Side-chain swaps in an antibody Fv against a gammaproteobacterial DUF1249 protein

Target, a DUF1249 domain-containing protein: MFKTYRNLKSLHSLYEQNFVLINKLSGELDKHNKFSFQVGNLEIKSKVSISKKELSKFTDELKFQIKDATGIKDIVIKCRIYKEAKMMEVIEFQNFHKDLLSIFKLKKMNFEKDERLQWNLFMNQFLNYSILHGRAIEDYLPSRVQ

Starting Fv: VH: QVQLVQSGAEVKKPGSSVKVSCKASGGSSTSFVISWVRQAPGQGLEWMGSILTKPRKANYAQKFQGRVTITADESTSTAYMELSSLRSEDTAVYYCARQVNFYLYHWGQGTLVTVSS VL: DIQMTQSPSSVSASVGDRVTITCRASQGFIDDLNWYQQKPGKAPKLLIYAATRVVSGVPSRFSGSGSGTDFTLTISSLQPEDFATYYCQQTDNGYTFGQGTKVEIK

Predicted structure:
């Protein structure tokens, strides 16, 4: 599994997939530089805040901040979007740990040496999870208590 | 129908520790979040920390980092808050609350902890 | 840490009065703000979540507004059972409470 994503072509394919997924998730980033959504169930929620910063004409930076169910917003993911190449790369991942997979109920991964591959694999799964649970995309406000 | 029942009042000496329990019942899930909030006499509410019961993960307010330990026993649906190196300023009512979304919705009855010499 | 400042610290009001309580955050967030009511000897009770959403069963005279750094709880026509202490709480990062606003009969 880890070795399957080792070569350059595999990593670039992941960057292309993540670019497609972020555009499916985030229609509002084109109009606003910030938005948020929630993922998970009422008992175990996480909140994702995304901000966009233009680095150049062809390059944006996205900053994801994830508040886990305990209420602390200490997970930070920085991505670079290459507009002409249609790629998104995770360039920094603060407080990455394997328990993130359990918290978001993602598939297990082998957390071995290649951190950059692991970060982009996590992002791919996380974006797919966020899209599949629709409520997170369309609910920029917390769910009602009931 | 969610109910939180806390352990009884305690009187402690400075320098000791206290461990307050919070038993949850009536919820539909064995994985949930419990927060601990305290209130000194005549004072406001102060969040101490929270725990996710499964997978077990606790986070703490910076003020309490190093003095508070929050644990949980999912088989008994009970969370625990232990505060060490007690001082007179730690005299307070200690509440547990079960989270819905990011809202402290279901509250325990509170546990008075008195720290006196 | 995000600091929450409530104003006023107390208000003396009569039944039927409009009461407004404000809460200011040291850092901006969209709507991660809750309001709680607490009566003496009781646990806090959630009134409003997500800045503006009223909990089921809470009287319609309670409303919340605001975003960013400035948030408001309004009681449109104060009732005898509304004399209590009110707390805002941010939930953007951790759970920081304001210092409270005591609403008293006068």
């Amino acid at each position: 599994m880890f070795k399957t994503y080792r070569n350059l072509k595999s990593l670039h394919s992941l960057y292309e997939q993540n670019f497609v997924l972020i555009n499916k998730l985030s229609g509002e980033l084109d109009k606003h530089n910030k938005f948020s959504f929630q993922v998970g169930n009422l008992e175990i929620k996480s909140k994702v805040s995304i901000s966009k910063k233009e680095l150049s004409k062809f390059t944006d930076e996205l900053k994801f901040q994830i508040k886990d169910a305990t209420g602390i917003k200490d997970i930070v993911i920085k991505c670079r979007i290459y507009k002409e190449a249609k790629m998104m790369e995770v360039i920094e991942f603060q407080n990455f740990h394997k328990d993130l997979l359990s918290i978001f109920k993602l598939k297990k991964m082998n957390f071995e040496k290649d951190e950059r591959l692991q970060w982009n694999l996590f992002m791919n799964q996380f974006l797919n999870y966020s899209i599949l649970h629709g409520r997170a995309i369309e609910d920029y406000l917390p769910s009602r208590v009931q | 129908q969610v109910q939180l029942v806390q352990s009884g009042a305690e009187v402690k000496k400075p320098g000791s520790s206290v461990k307050v329990s919070c038993k949850a019942s009536g919820g539909s899930s064995t994985s949930f979040v419990i927060s601990w909030v305290r209130q000194a006499p005549g004072q406001g509410l102060e969040w101490m920390g929270s725990i996710l019961t499964k997978p077990r993960k606790a986070n703490y307010a910076q003020k309490f980092q190093g003095r508070v330990t929050i644990t949980a026993d999912e088989s008994t649906s009970t969370a625990y808050m232990e505060l060490s190196s007690l001082r007179s300023e730690d005299t307070a009512v200690y509440y547990c609350a079960r989270q819905v979304n990011f809202y402290l919705y279901h509250w325990g009855q509170g546990t008075l902890v008195t720290v006196s010499s | 840490d995000i600091q929450m400042t409530q104003s006023p610290s107390s208000v003396s009001a009569s039944v039927g009065d409009r009461v407004t309580i404000t809460c200011r955050a040291s850092q901006g967030f969209i709507d991660d703000l809750n309001w709680y009511q607490q009566k003496p000897g009781k646990a806090p009770k959630l009134l409003i979540y997500a800045a503006t959403r009223v909990v089921s069963g809470v009287p319609s005279r309670f409303s919340g507004s605001g975003s960013g750094t400035d948030f408001t709880l309004t009681i449109s026509s104060l009732q005898p059972e509304d004399f209590a202490t009110y707390y805002c709480q941010q939930t953007d990062n951790g759970y920081t409470f304001g210092q409270g606003t005591k609403v008293e009969i006068k």

The site centered on two target loops, L42–I44 and D68–D74, and the adjoining strands, which carry K45, K47 and K67. Heavy- and light-chain residues take the prefixes H: and L:, target residues take none, and numbering is sequential along each chain. All structures and binding effects here came from computational prediction, not measurement. Each trial was compared with the template, the best design up to that point.

Trial 1. H:Y103R replaced a CDR-H3 tyrosine that had no lasting hold on the target. Computed binding was essentially unchanged, and the swap was not kept. The arginine formed a salt bridge with D139, but H:N101 lost its backbone hydrogen bond to L42, so the effects may have cancelled.

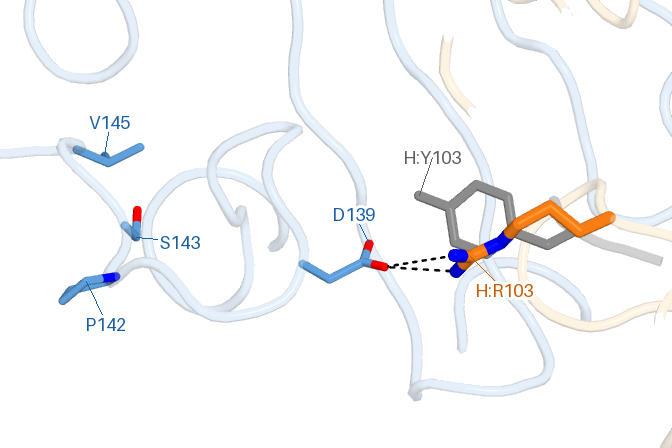
H:Y103R near D139 and P142, with the old side chain gray, the new one orange and target residues blue. In every panel, a dashed line is a polar contact in that particular model; the text follows the consensus of the predictions, so the two can differ.

Trial 2. H:F102K and H:Y105F both altered CDR-H3, where H:F102 lay across K45, S46, K47, K67 and A69, and H:Y105 had no stable contact. The pair came out far behind in the prediction. No reliable pose emerged. Putting a lysine among target lysines was the likelier problem, although the swaps were not separated.

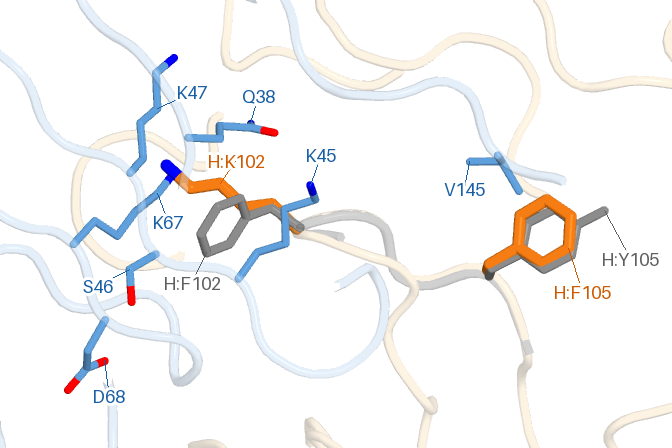
H:F102K and H:Y105F laid onto the template's pose, with K45, K47 and K67.

Trial 3. L:D32N changed a CDR-L1 aspartate that formed salt bridges with K47 and K67. Computed binding fell sharply. The Fv could no longer be placed with confidence. Asparagine is nearly the same size as aspartate, so the negative charge was probably what these lysines required.

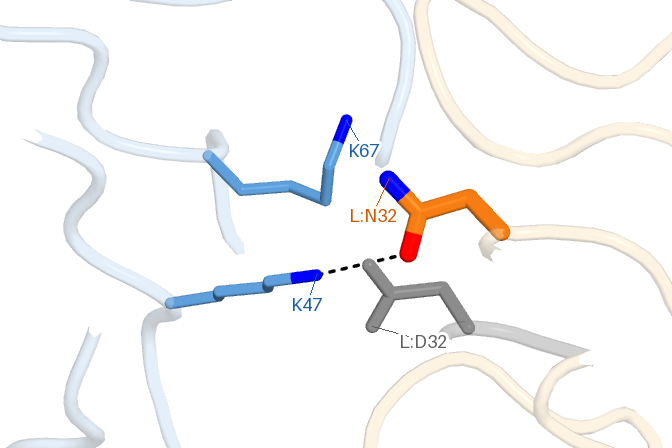
L:D32N with K47 and K67.

Trial 4. H:N101F was paired with H:Y105N, at a position still off the target. H:N101 had hydrogen-bonded to Q38, rested against K45 and made a backbone-to-backbone bond with L42. The result was a poorer predicted binder. The phenylalanine kept only the K45 contact, and H:N105 made none. A bulky ring may have hindered the close approach of the backbones, though the second swap could have contributed.

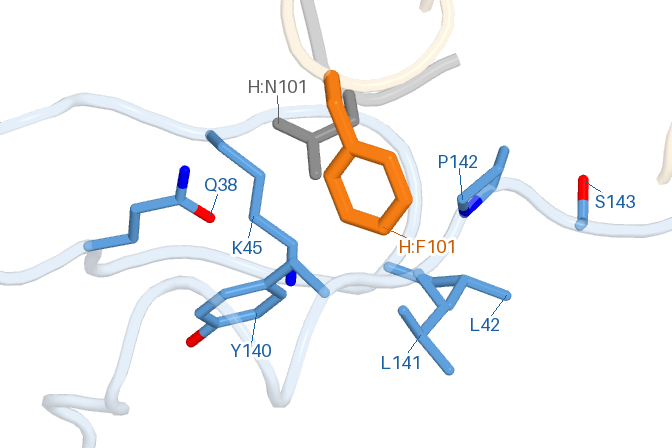
H:N101F with Q38, L42 and K45.

Trial 5. L:D92R and L:G94R fell in CDR-L3, where the aspartate paired with K73 and the glycine's backbone bonded to that of G71. The predicted loss was large. With no dependable pose, the cause was uncertain: arginine could have repelled K73 at one position or crowded G71 at the other.

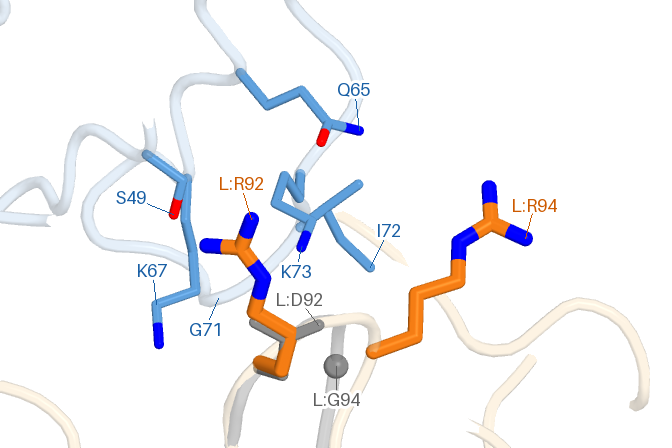
L:D92R and L:G94R laid onto the template's pose, with K67, G71 and K73.

Trial 6. H:F102W enlarged the ring lying over K45, K47 and K67, while L:D92Q neutralized the partner of K73. Computed binding went down steeply. The tryptophan kept most of the ring contacts and bonded to the D68 backbone, but the glutamine only grazed K67 and K73, and H:N101 lost its bonds to Q38 and L42. A nudged CDR-H3, the missing salt bridge or both could have been responsible.

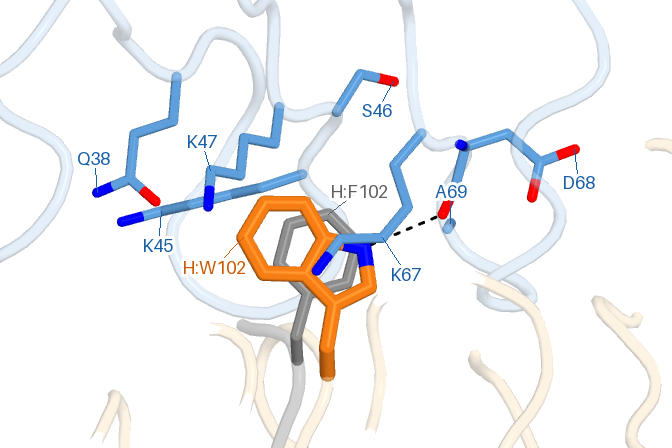
H:F102W with K45, K47, K67 and D68.

Trial 7. H:L52S and H:F102A shrank two hydrophobic residues, the CDR-H2 leucine against I44 and the ring over the lysines. This was a much poorer predicted binder. The serine merely brushed A69 and T70, the alanine lost contact, and the pose shifted, breaking the bonds from H:Q99 to A69 and H:N101 to L42. The lost nonpolar bulk had probably helped seat the Fv.

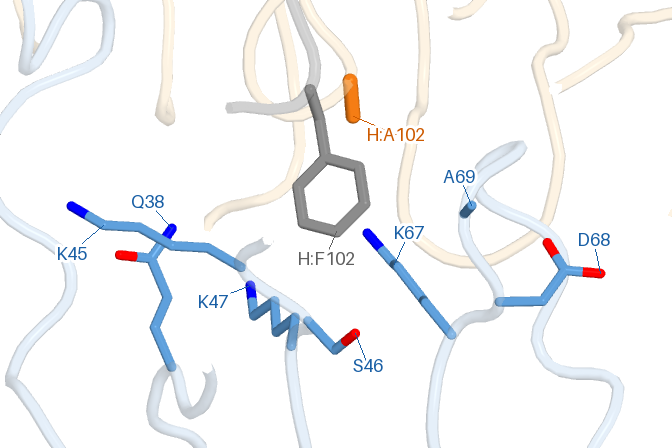
H:F102A with K45, S46, K47 and K67.

Trial 8. H:Q99F replaced a CDR-H3 glutamine hydrogen-bonded to the A69 backbone, and L:I30Q changed a CDR-L1 residue with no regular target partner. Together they finished far behind in the prediction. The complex had no trustworthy pose. Phenylalanine's side chain cannot make that hydrogen bond, which made it the more plausible cause, without clearing L:I30Q.

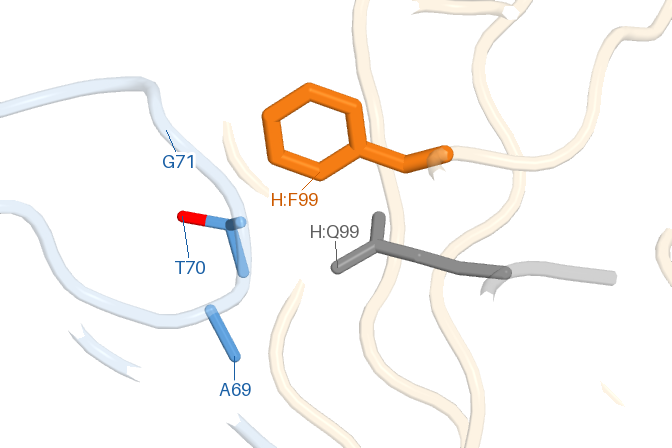
H:Q99F with A69, T70 and G71.

Trial 9. L:Y49V trimmed a framework tyrosine that made no consistent contact, and L:D92Y replaced the aspartate paired with K73. The prediction came out about level, and the template stayed. The valine skimmed L141, and the H:N101 bond to L42 was lost. The new tyrosine both leaned on K73 and hydrogen-bonded to it, apparently standing in for the salt bridge.

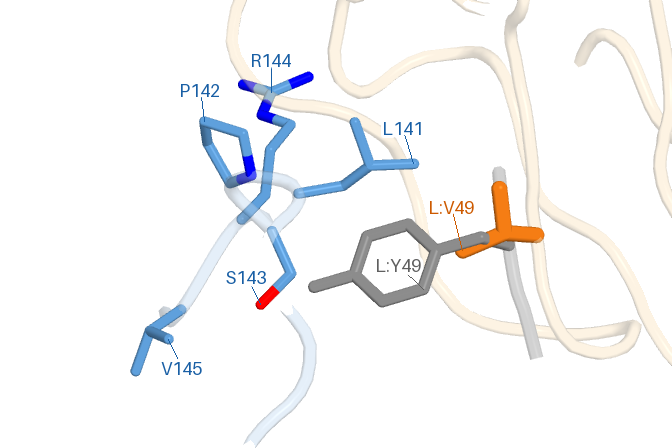
L:Y49V with L141, P142 and S143.

Trial 10. H:S50A removed a hydroxyl from the CDR-H2 serine against T70, and L:D31V replaced a CDR-L1 aspartate only just in reach of K47. A large predicted loss followed. No pose was well supported, and such modest contacts did not readily explain the drop, though losing an acid near the lysines may have mattered.

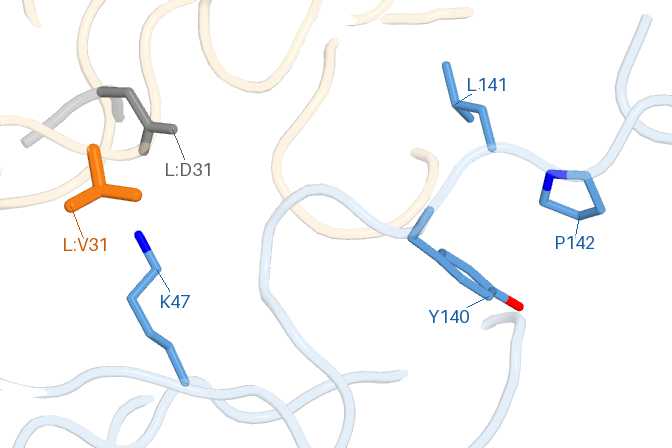
L:D31V with K47, Y140 and L141.

Trial 11. H:N101G removed the side chain that bonded to Q38 and touched K45, at the residue whose backbone met L42. It came out ahead in the prediction and became the template. The glycine made backbone hydrogen bonds with both L42 and E43, while L:Y95 gained contact with T70 and a bond to the A69 backbone. Glycine's small size and flexibility probably let CDR-H3 settle closer to the target's main chain.

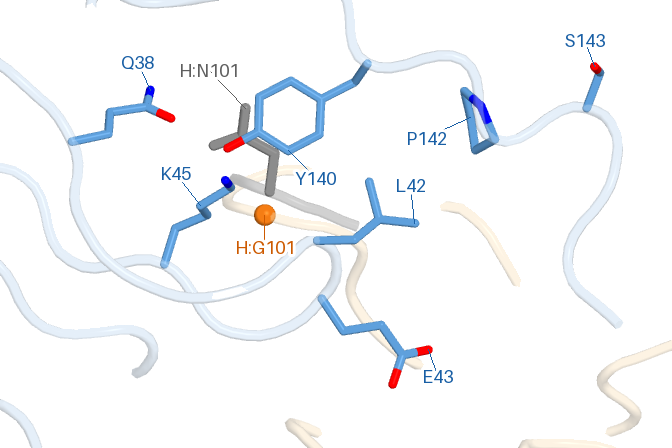
H:N101G with Q38, L42, E43 and K45.

Trial 12. H:L52I reshaped the leucine against I44, and H:Y105D replaced a tyrosine that by now touched P142. The pair gave a predicted gain, and both were carried forward. The isoleucine sat against D68, A69 and T70, while the aspartate had no fixed partner. H:V33 picked up I44, H:P55 reached S102, and H:K57 added a salt bridge to D74. CDR-H2 seemed to fit more snugly, but neither swap could be credited alone.

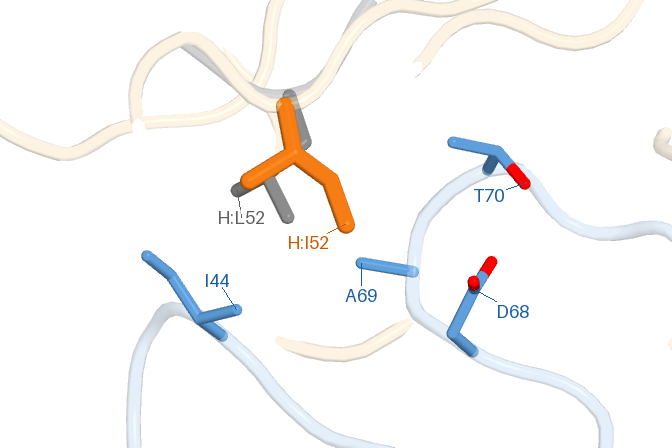
H:L52I with I44, D68, A69 and T70.

Trial 13. L:S56R changed a CDR-L2 serine that stood clear of the target, and L:D92I replaced the aspartate bridging to K73. The variant was a far poorer predicted binder. Its placement was unresolved. Isoleucine offers K73 neither a charge nor a side-chain hydrogen bond, a likely cost, though the arginine's share was unknown.

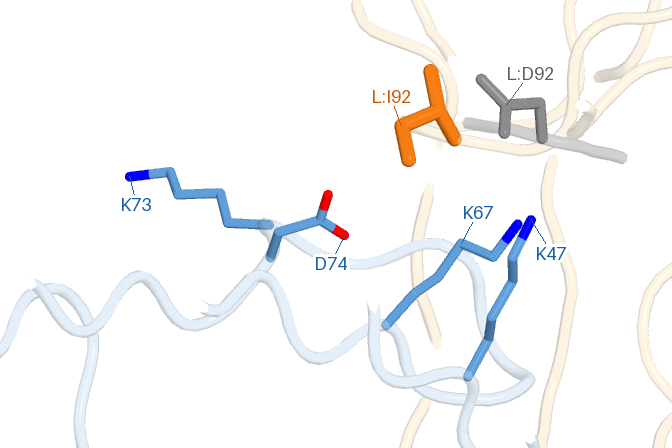
L:D92I with K47, K67, K73 and D74.

Trial 14. H:G101N restored asparagine where glycine had bonded to the L42 and E43 backbone. Computed binding went down. The asparagine kept the L42 bond and added one to K45, but the E43 bond disappeared, as did the contact of H:V33 with I44. As in trial 11, backbone pairing appeared to be worth more here than side-chain contacts.

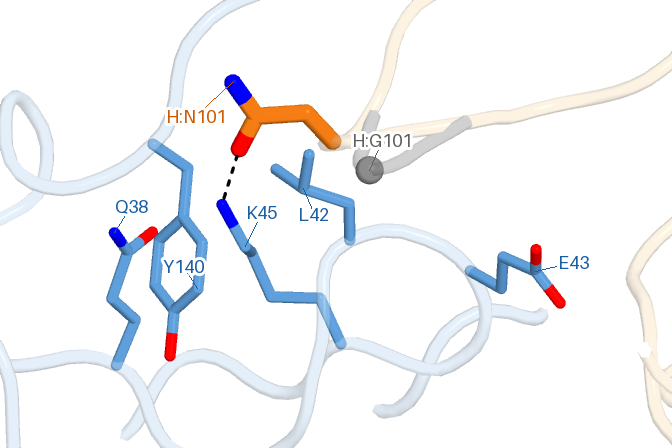
H:G101N with L42, E43 and K45.

Trial 15. H:K57Y replaced the CDR-H2 lysine bridging to D68 and D74, and L:D92E lengthened the acid facing K73. Predicted binding held about even, so neither was adopted. The glutamate preserved the salt bridge. The tyrosine lay against T70, H97, D99 and I103 and hydrogen-bonded to H97, perhaps making up for the lysine's lost bridges.

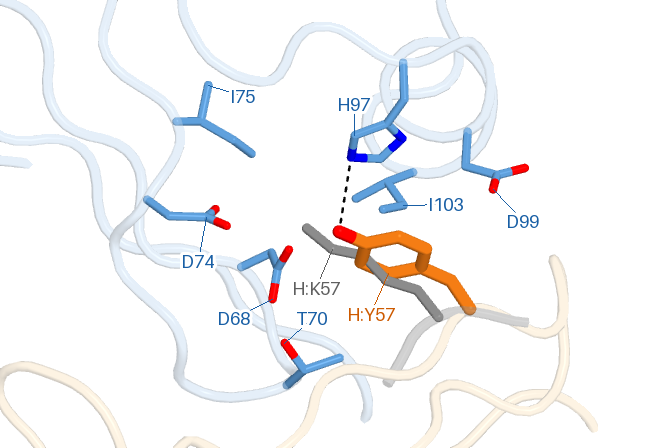
H:K57Y with D68, T70, D74, H97 and I103.

Trial 16. L:D92I, this time alone, replaced the aspartate paired with K73. The predicted loss was large. The isoleucine made only glancing contact with K67, G71 and D74. L:N93 stopped resting against K73, and both H:K57 and H:N59 lost their links to D74. This swap was thus enough for a drop like that in trial 13, probably because holding K73 also steadied the neighboring loop.

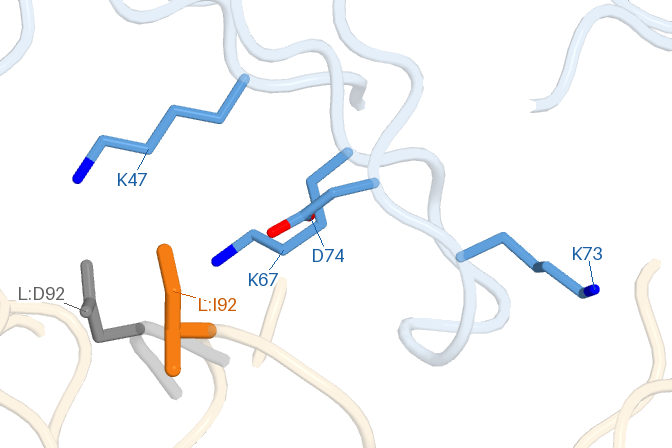
L:D92I with K67, K73 and D74.

The best design came from trial 12 and carried H:L52I, H:N101G and H:Y105D. It was a better predicted binder than the starting Fv, with a moderately confident interface.

Final Fv: VH: QVQLVQSGAEVKKPGSSVKVSCKASGGSSTSFVISWVRQAPGQGLEWMGSIITKPRKANYAQKFQGRVTITADESTSTAYMELSSLRSEDTAVYYCARQVGFYLDHWGQGTLVTVSS VL: DIQMTQSPSSVSASVGDRVTITCRASQGFIDDLNWYQQKPGKAPKLLIYAATRVVSGVPSRFSGSGSGTDFTLTISSLQPEDFATYYCQQTDNGYTFGQGTKVEIK

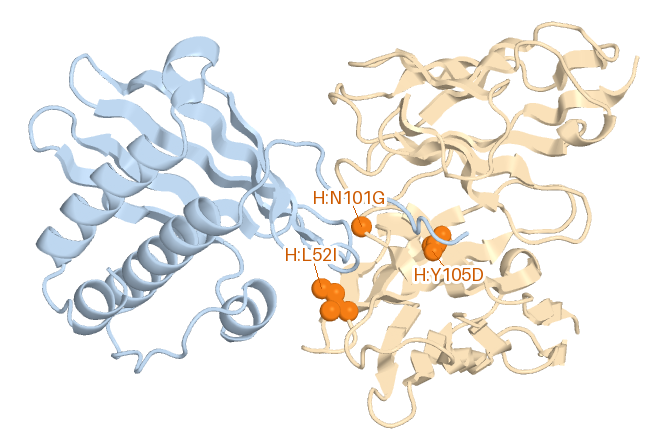
The final complex, with the target pale blue, the Fv pale orange and side chains that differ from the start as orange spheres.

Against this target, the predictions favored an Fv that met the lysines with suitable partners and lay close to the exposed loop backbone. L:32 needed its acid, facing K47. L:92 needed a side chain that actually engaged K73: aspartate served, and glutamate or tyrosine was tolerated in paired swaps. H:101 did best as glycine, pairing with the L42 and E43 backbone. Paired swaps gave weaker support for phenylalanine at H:102 over K45, K47 and K67, isoleucine at H:52 against D68–T70, and keeping H:Q99 and L:G94 for their bonds to the A69 and G71 backbone.

The predictions argued against neutralizing L:D32, placing isoleucine at L:92 and giving H:101 a side chain. Less certainly, they disfavored positive charge beside the target's lysines and shrinking the hydrophobic residues at H:52 and H:102.